The target is a type II toxin-antitoxin system RelE/ParE family toxin from Desulfovibrionales, and the binder is a nanobody.

Target: MAGDDAAWAVGFTRRAEEDLRGIFAFLSENDGPDIAEAILEKFVRARDSLKELPDRGRIPPELQRVNILSYREIQVAPYRVIYQVNKAAREVYIHVVADGRRNFTELLRERLLMPPVSG
Starting nanobody: QVQLQESGGGLEQAGDSLRLSCAASGLESMILLMGWFRQAPGKEREFVAYISWSGSRTYYTNSVKGRFTISRDNAKNTVYLQMNSLKPEDTAVYYCARGRRARSSTPESGYDYWGQGTQVTVSS

This is the structural model for those sequences.
């Protein structure tokens, strides 16, 4: 397959990394470290899938309703992974990882549409 | 991708201490299992220690257990190897490496990015 070594670089933003640490801490405390590490491994595999297919995710319905089409999502059940593709740089930025049962309308507005808070 | 830069190597006397640093940078620099390996002249590169992403799991090869401590500072995206009670047999080029996955790993095949190495020389 021509161009198959053109894999994308995929990174977690600092805020998304904090999301993962919170999820890991919660799972470790409530389900044990083995379960927490199994879930972390699923996030690693999901990130790796975006290196191959950066456009595989859908547009989050919460953003589509307000005509914001520049983000995509994939799922690592029960978590949603919200990311943005920069085609010019061949880079993918994972911005949000959160439990899909949360109110994503407000979460995504705060995380993606407002100025970032320091730290 | 990920760039790993070791520093802190040098010439030490047996019984002394030395701290190595490994700074990670680049888009994929967040992560994962981090390890230290070493290669003495004429020998295969061997596992020294690893630390999990959270810092909650560490593991050491037997010859360094109790003398070396691996740690990480997530704010600086840096992994450390504190080497106490150095011995001449610790003489080697030390490499840091990033694990392919989150889980524990001691074989080299479990690591996908490597630093250039820093020389540690321990004289008797």
């Amino acid at each position: 397959m021509a161009g198959d070594d053109a894999a994308w670089a995929v990174g977690f933003t600092r805020r998304a990394e904090e999301d993962l640490r919170g999820i890991f801490a919660f799972l470790s405390e409530n389900d044990g470290p083995d379960i927490a590490e199994a879930i972390l491994e699923k996030f690693v595999r999901a990130r790796d899938s975006l290196k191959e297919l950066p456009d595989r995710g859908r547009i989050p319905p919460e953003l589509q309703r307000v005509n914001i089409l520049s983000y995509r999502e994939i799922q690592v059940a029960p978590y949603r992974v919200i990311y943005q593709v920069n085609k010019a740089a061949r880079e993918v930025y994972i911005h949000v990882v959160a439990d899909g049962r949360r109110n994503f309308t407000e979460l995504l507005r705060e995380r993606l549409l407002m100025p970032p808070v320091s730290g | 991708q990920v760039q790993l830069q070791e520093s802190g190597g040098g010439l030490e006397q047996a019984g002394d201490s030395l701290r190595l640093s490994c700074a990670a940078s680049g888009l994929e620099s967040m992560i994962l299992l981090m390890g230290w390996f070493r290669q003495a002249p004429g020998k295969e590169r061997e596992f020294v220690a690893y630390i999990s992403w959270s810092g909650s799991r560490t593991y050491y090869t037997n010859s360094v257990k109790g003398r070396f401590t691996i740690s990480r500072d997530n704010a600086k995206n840096t992994v450390y190897l504190q080497m106490n009670s150095l011995k001449p047999e610790d003489t080697a080029v030390y490499y840091c490496a990033r694990g392919r996955r989150a889980r524990s790993s001691t074989p080299e095949s479990g690591y996908d990015y490597w630093g250039q190495g820093t020389q540690v020389t321990v004289s008797s």

Every structure and every binding change described here is a computational model's prediction, not an observation. Residues are numbered sequentially along each chain shown, not by an antibody scheme.

Q: The first trial makes one replacement in CDR1, M30F. What does a phenylalanine do there?

A: M30F is predicted to be beneficial, and it is carried forward. The binder's Met30 touches Phe12 and Glu17 of the target. Phe30 keeps both, adds Leu20 and Val44, and its backbone hydrogen-bonds to target Arg47. A likely reason is that the bulky aromatic ring covers more of this largely greasy patch.

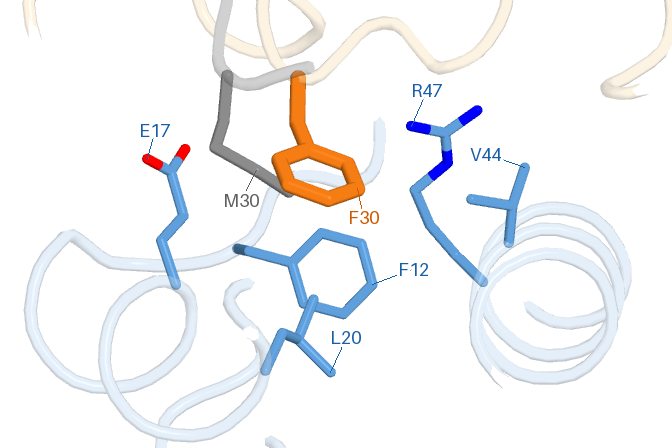
Close-up of M30F, with the old side chain in gray, the new one in orange and target residues Phe12, Glu17, Leu20, Val44 and Arg47 in blue. These views use one predicted model apiece and draw its polar contacts as dashes; the discussion ignores those that don't recur across predictions.

Q: The next trial combines S54G in CDR2 with R101G and A102V in CDR3. How does S54G/R101G/A102V compare with the parent?

A: Together these replacements are predicted to be beneficial, and all three join the parent. Ser54 packs against target Phe24 and hydrogen-bonds to Glu37; Gly54 keeps a link to Glu37 through its backbone. Neighboring Gly55 gains a similar bond, and Arg103 now packs on Glu37. Positions 101 and 102 make only slight contact afterwards. Closer engagement of Glu37 may contribute, but the trial cannot say which replacement matters.

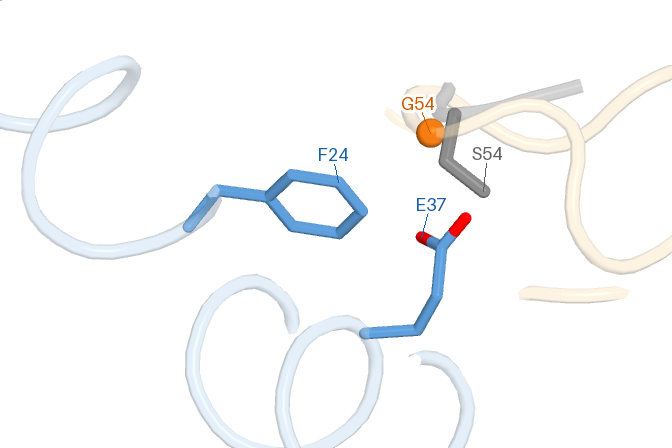
Close-up of S54G beside target residues Phe24 and Glu37.

Q: S29V and I31L in CDR1 are now joined by R98L in CDR3. What becomes of the parent with S29V/I31L/R98L?

A: The combination is predicted to be strongly deleterious, so the parent stays. In the parent, Ser29 only grazes target Glu17, Ile31 has no lasting contact, and Arg98 sits near Arg47 and Lys51, which share its positive charge. Removing that charge looks sensible on paper, yet the model cannot settle on a placement for the new binder. With no reliable contacts to read, the cause stays open.

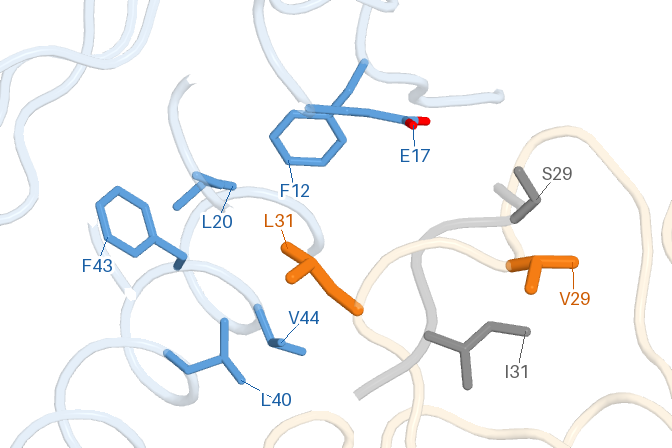
Close-up of I31L and S29V near target residues Phe12, Glu17, Leu20, Leu40, Phe43 and Val44.

Q: This trial puts L27R in CDR1 together with S56N and R57Y in CDR2. Does L27R/S56N/R57Y suit the target?

A: It is predicted to be strongly deleterious, and none of it is kept. The parent's Leu27 nestles against target Ala9, Val10, Gly11, Glu91 and Tyr93, while Ser56 packs on Pro33 and hydrogen-bonds to Glu37. Arg57 lies close to Asp34. The new binder has no dependable placement. One plausible factor is the loss of Arg57's positive charge beside acidic residues, though the three replacements cannot be separated.

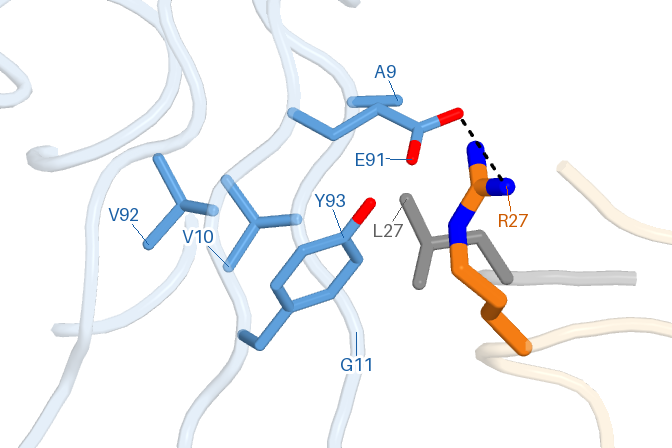
Close-up of L27R with target residues Ala9, Val10, Gly11, Glu91, Val92 and Tyr93.

Q: F30S in CDR1, S52Y in CDR2 and R103L in CDR3 arrive together. How does F30S/S52Y/R103L fare?

A: Strongly deleterious is the prediction, and the parent is unchanged. Ser30 gives up Phe30's contacts with Phe12, Glu17, Leu20 and Val44, keeping only a light touch on Arg21. Tyr52 packs on Glu37 where Ser52 hydrogen-bonded to it. Leu103 loses Arg103's salt bridge with target Glu41 but finds Phe12, Leu20, Phe43 and Val44 as the whole binder shifts. New greasy contacts evidently do not make up for what is lost, whichever replacement is most to blame.

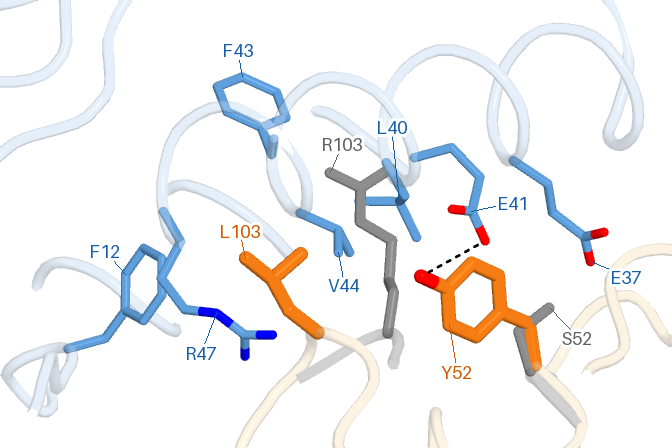
Close-up of R103L and S52Y, with the old binder laid onto the new pose, near target residues Phe12, Glu37, Leu40, Glu41, Phe43, Val44 and Arg47.

Q: R103Y changes a single CDR3 residue. Can a tyrosine stand in for the arginine?

A: On its own, R103Y is predicted to be strongly deleterious, and Arg103 stays in the parent. That arginine packs on target Glu37 and Ala38 and forms a salt bridge with Glu41. Tyr103 holds no lasting contact with the target. The simplest inference is charge: tyrosine is large and polar, but it is not positively charged, and this stretch of the target is acidic.

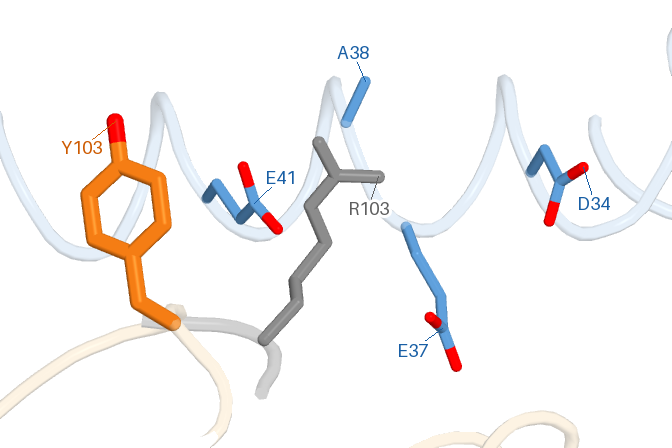
Close-up of R103Y with target residues Asp34, Glu37, Ala38 and Glu41.

Q: W53M and S56V in CDR2 are paired with R103N in CDR3. What is the effect of W53M/S56V/R103N?

A: This set is predicted to be strongly deleterious and is dropped. Trp53 packs on target Arg21, Phe24 and Leu40; Met53 keeps only Leu40. Val56 still packs on Pro33 but loses the hydrogen bond to Glu37, and Asn103 merely brushes Glu41 without a salt bridge. Losing the charge at position 103 probably hurts, as asparagine is neutral, but the shares of the other two are unknown.

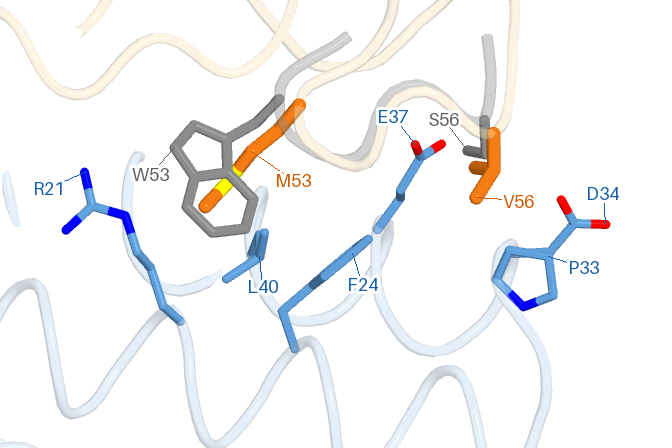
Close-up of W53M and S56V near target residues Arg21, Phe24, Pro33, Asp34, Glu37 and Leu40.

Q: I31L and R98L return, this time with L33A in CDR1 instead of S29V. How does I31L/L33A/R98L compare with the parent?

A: It is predicted to be beneficial, and all three replacements enter the parent. Leu31 now packs on target Leu40 and Val44, which Ile31 did not steadily reach. Leu98 takes Arg98's positive charge away from Arg47 and Lys51, and Ala33 makes no lasting contact. Easing that repulsion may help, but I31L and R98L were also in the failed set with S29V, so they are not sufficient by themselves.

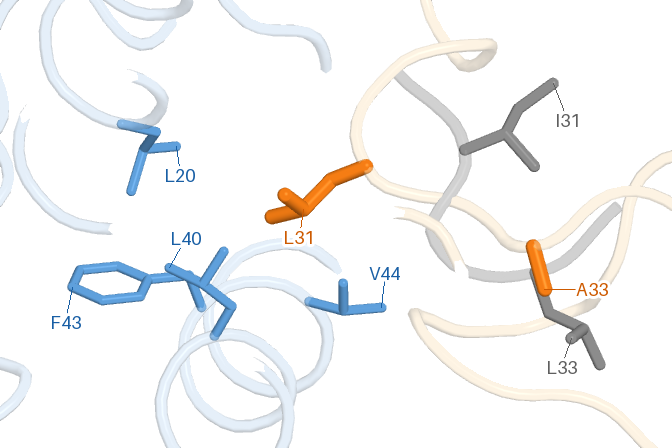
Close-up of I31L and L33A with target residues Leu20, Leu40, Phe43 and Val44.

Q: S29V is tried again, alongside R57K in CDR2 and P107S in CDR3. What does S29V/R57K/P107S do?

A: The trio is predicted to be beneficial and is carried forward. Yet the contacts do not explain why. Val29 and Ser107 make no lasting contact with the target, Lys57 sits only loosely by Asp34 and Glu37 where Arg57 formed a salt bridge with Asp34, and Arg103 loses a hydrogen bond to the backbone of Asp34. What can be said is that lysine preserves the positive charge at position 57.

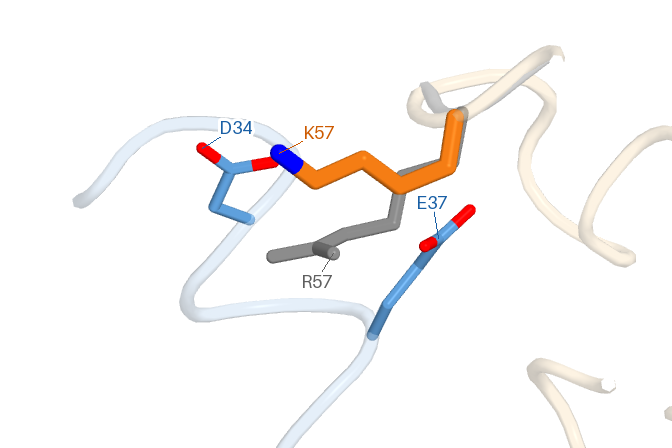
Close-up of R57K beside target residues Asp34 and Glu37.

Q: L32A in CDR1 comes with S104A and G110E in CDR3. How does the parent take L32A/S104A/G110E?

A: The prediction is deleterious, though less severely than in several other trials, and the parent stands. Ala32 loses Leu32's packing on target Val44. Positions 104 and 110 have no lasting contact before or after. Nearby, Glu28 loses its hydrogen bonds to Val10 and Arg47 and comes close to Asp48, another negative charge. The smaller alanine may leave Val44 less well covered, but the trial does not isolate it.

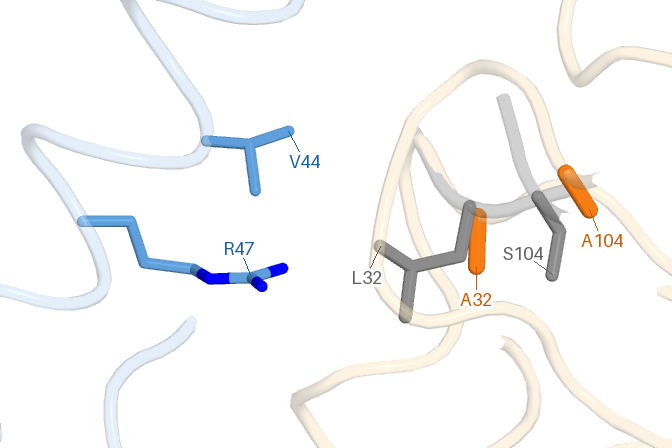
Close-up of L32A and S104A with target residues Val44 and Arg47.

Q: Here F30D in CDR1 is combined with S52Y in CDR2 and R103T in CDR3. Where does F30D/S52Y/R103T leave the binder?

A: It is predicted to be strongly deleterious, and nothing is retained. In the parent, Phe30 packs on target Phe12, Glu17 and Leu20, Ser52 hydrogen-bonds to Glu37, and Arg103 forms salt bridges with Asp34 and Glu37. The model finds no trustworthy placement for the new version. Aspartate puts a negative charge where an aromatic ring met greasy residues and Glu17, and threonine removes a positive one, so charge is a reasonable suspect.

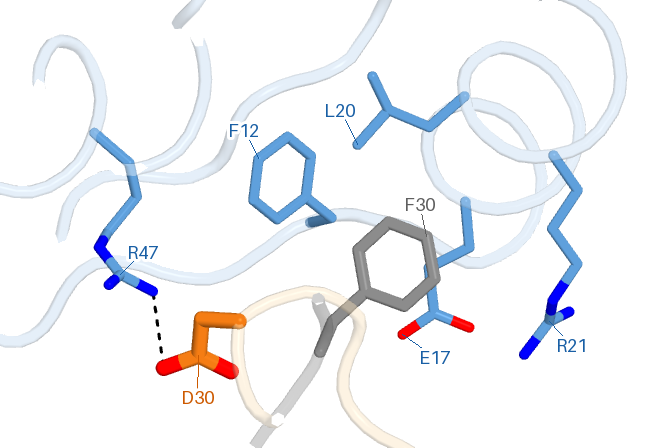
Close-up of F30D near target residues Phe12, Glu17, Leu20, Arg21 and Arg47.

Q: F30M, K57S and V102A touch one residue in each CDR. Is F30M/K57S/V102A tolerated?

A: No: it is predicted to be strongly deleterious, and the parent remains. Met30 still reaches Phe12, Glu17 and Leu20 of the target. Ser57 has only a faint contact with Glu37, and Ala102 loses Val102's packing on that same residue. Gly54 and Gly55 also lose their backbone hydrogen bonds to Glu37, and Trp53 lets go of Phe24. Weaker engagement around Glu37 fits the result, without singling out a replacement.

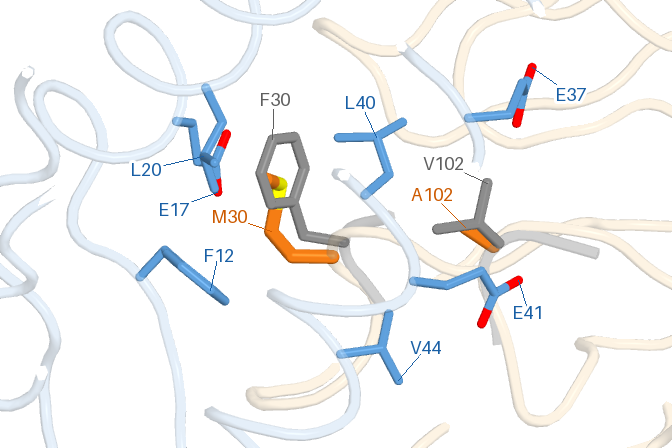
Close-up of F30M and V102A with target residues Phe12, Glu17, Leu20, Glu37, Leu40, Glu41 and Val44.

Q: L31I swaps one greasy CDR1 side chain for another of the same size. Does the difference matter?

A: L31I is predicted to be strongly deleterious, so Leu31 is kept. The contacts point the other way: Leu31 packs on target Val44, whereas Ile31 packs on Phe12, Leu20, Phe43 and Val44. The contact picture offers no explanation, and it is a useful warning that more neighbors need not mean better predicted binding.

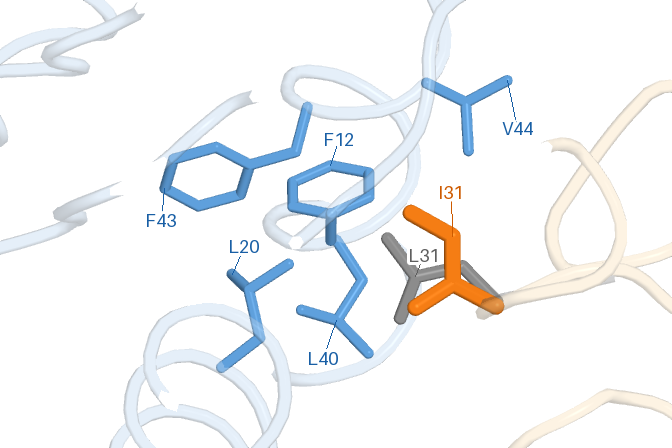
Close-up of L31I near target residues Phe12, Leu20, Leu40, Phe43 and Val44.

Q: Three CDR2 positions change at once in S52A/G54Y/S56G. How does the loop cope?

A: The set is predicted to be strongly deleterious and is not adopted. Ala52 and Gly56 have no lasting contact, so the hydrogen bonds of Ser52 to Glu37 and of Ser56 to Asp34 and Glu37 disappear. Tyr54 packs on target Phe24 but loses Gly54's backbone bond to Glu37. Leu27 also leaves Ala9, Val10 and Gly11. The loss of polar partners for the acidic residues is a likely contributor.

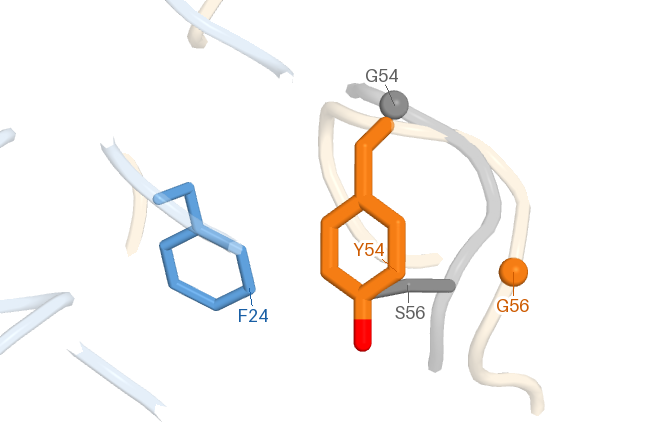
Close-up of S56G and G54Y, with the old binder laid onto the new pose, beside target residue Phe24.

Q: L31V tests a slightly smaller greasy side chain in CDR1. What does valine do?

A: L31V is predicted to be strongly deleterious, and the parent keeps Leu31. Val31 holds on to target Val44 and even adds Leu40, so the listed contacts again fail to account for the drop. All that is clear is that being greasy is not enough at this position.

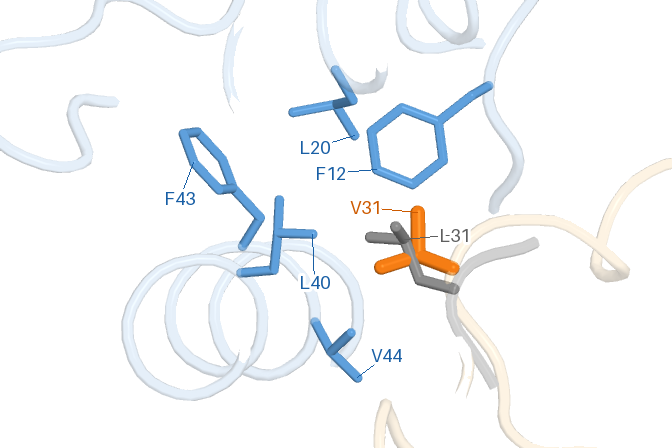
Close-up of L31V with target residues Phe12, Leu20, Leu40, Phe43 and Val44.

Q: L27R in CDR1 reappears, now with S52N and G55R in CDR2. Does L27R/S52N/G55R work in this company?

A: It is predicted to be strongly deleterious, leaving the parent as it was. Arg27 gains a salt bridge with target Glu91 and a hydrogen bond to Tyr93, but gives up Val10 and Gly11. Asn52 still hydrogen-bonds to Glu37. Arg55 makes no lasting contact, ending Gly55's backbone bond to Glu37; Gly54 and Ser56 lose theirs too, and Arg103 loses its salt bridge with Asp34. The gains at position 27 seem not to offset these losses.

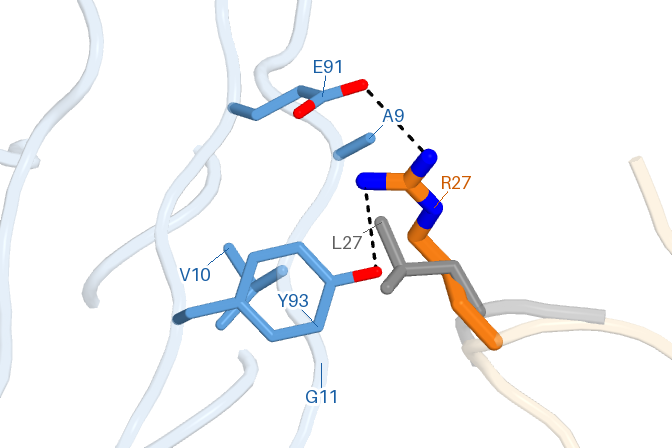
Close-up of L27R near target residues Ala9, Val10, Gly11, Glu91 and Tyr93.

Q: F30I replaces the CDR1 aromatic ring with a smaller greasy side chain. Is that enough?

A: F30I is predicted to be deleterious, plainly but not drastically, and Phe30 stays. Ile30 keeps target Phe12 and Glu17 but loses Leu20. Leu31 picks up Phe12, Leu20 and Phe43, without rescuing the prediction. Since this replacement stands alone, it supports the idea that the larger aromatic side chain suits this spot.

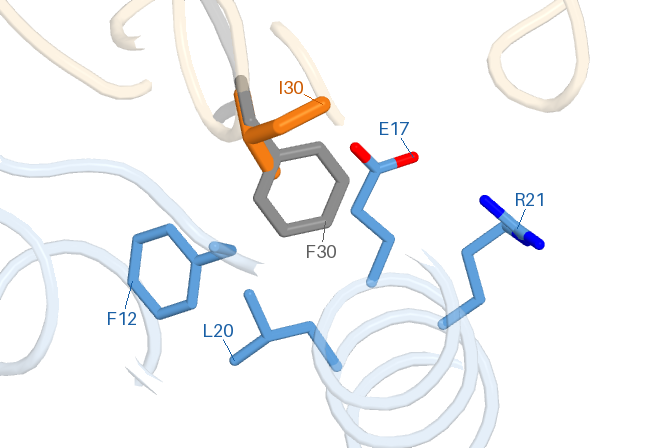
Close-up of F30I with target residues Phe12, Glu17, Leu20 and Arg21.

The overall best is therefore the parent formed by S29V/R57K/P107S on top of the earlier accepted replacements. It is predicted to be strongly beneficial relative to the starting nanobody.

Final nanobody: QVQLQESGGGLEQAGDSLRLSCAASGLEVFLLAMGWFRQAPGKEREFVAYISWGGSKTYYTNSVKGRFTISRDNAKNTVYLQMNSLKPEDTAVYYCALGRGVRSSTSESGYDYWGQGTQVTVSS

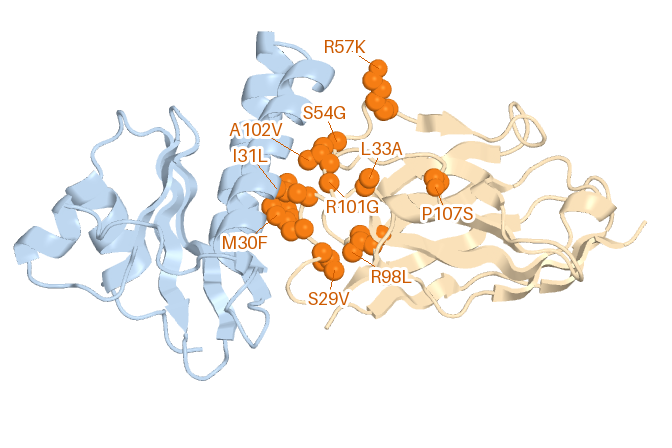
The whole final complex, with the target in pale blue, the binder in pale orange and the side chains that differ from the start as orange spheres.

What does this target want from a binder? The predictions favor a greasy CDR1 set against an acid-seeking CDR2 and CDR3. At position 30 they favor phenylalanine, over target Phe12, Glu17 and Leu20; methionine and isoleucine each do worse in single swaps. Position 31 favors leucine in the final setting, for reasons the contacts do not reveal. Leu27 and Leu32 appear worth keeping, though both were tested only in combinations.

Around target Asp34, Glu37 and Glu41, the clearest preference is for arginine at position 103: tyrosine fails alone, and leucine, asparagine and threonine fail in company. A positive charge at position 57 also looks favorable, with lysine accepted and tyrosine and serine found only in failed sets. Ser52, Gly54, Gly55 and Ser56 together offer Glu37 small, polar partners, and every set that disturbs them from the final arrangement is predicted to do worse. Trp53 and Val102 look useful on less certain evidence.

The predictions advise against removing the positive charge at 103, shrinking the ring at 30, or placing bulk at 54 or 55, the last with the doubt that combined replacements bring. They also advise against judging a replacement by its number of neighbors alone.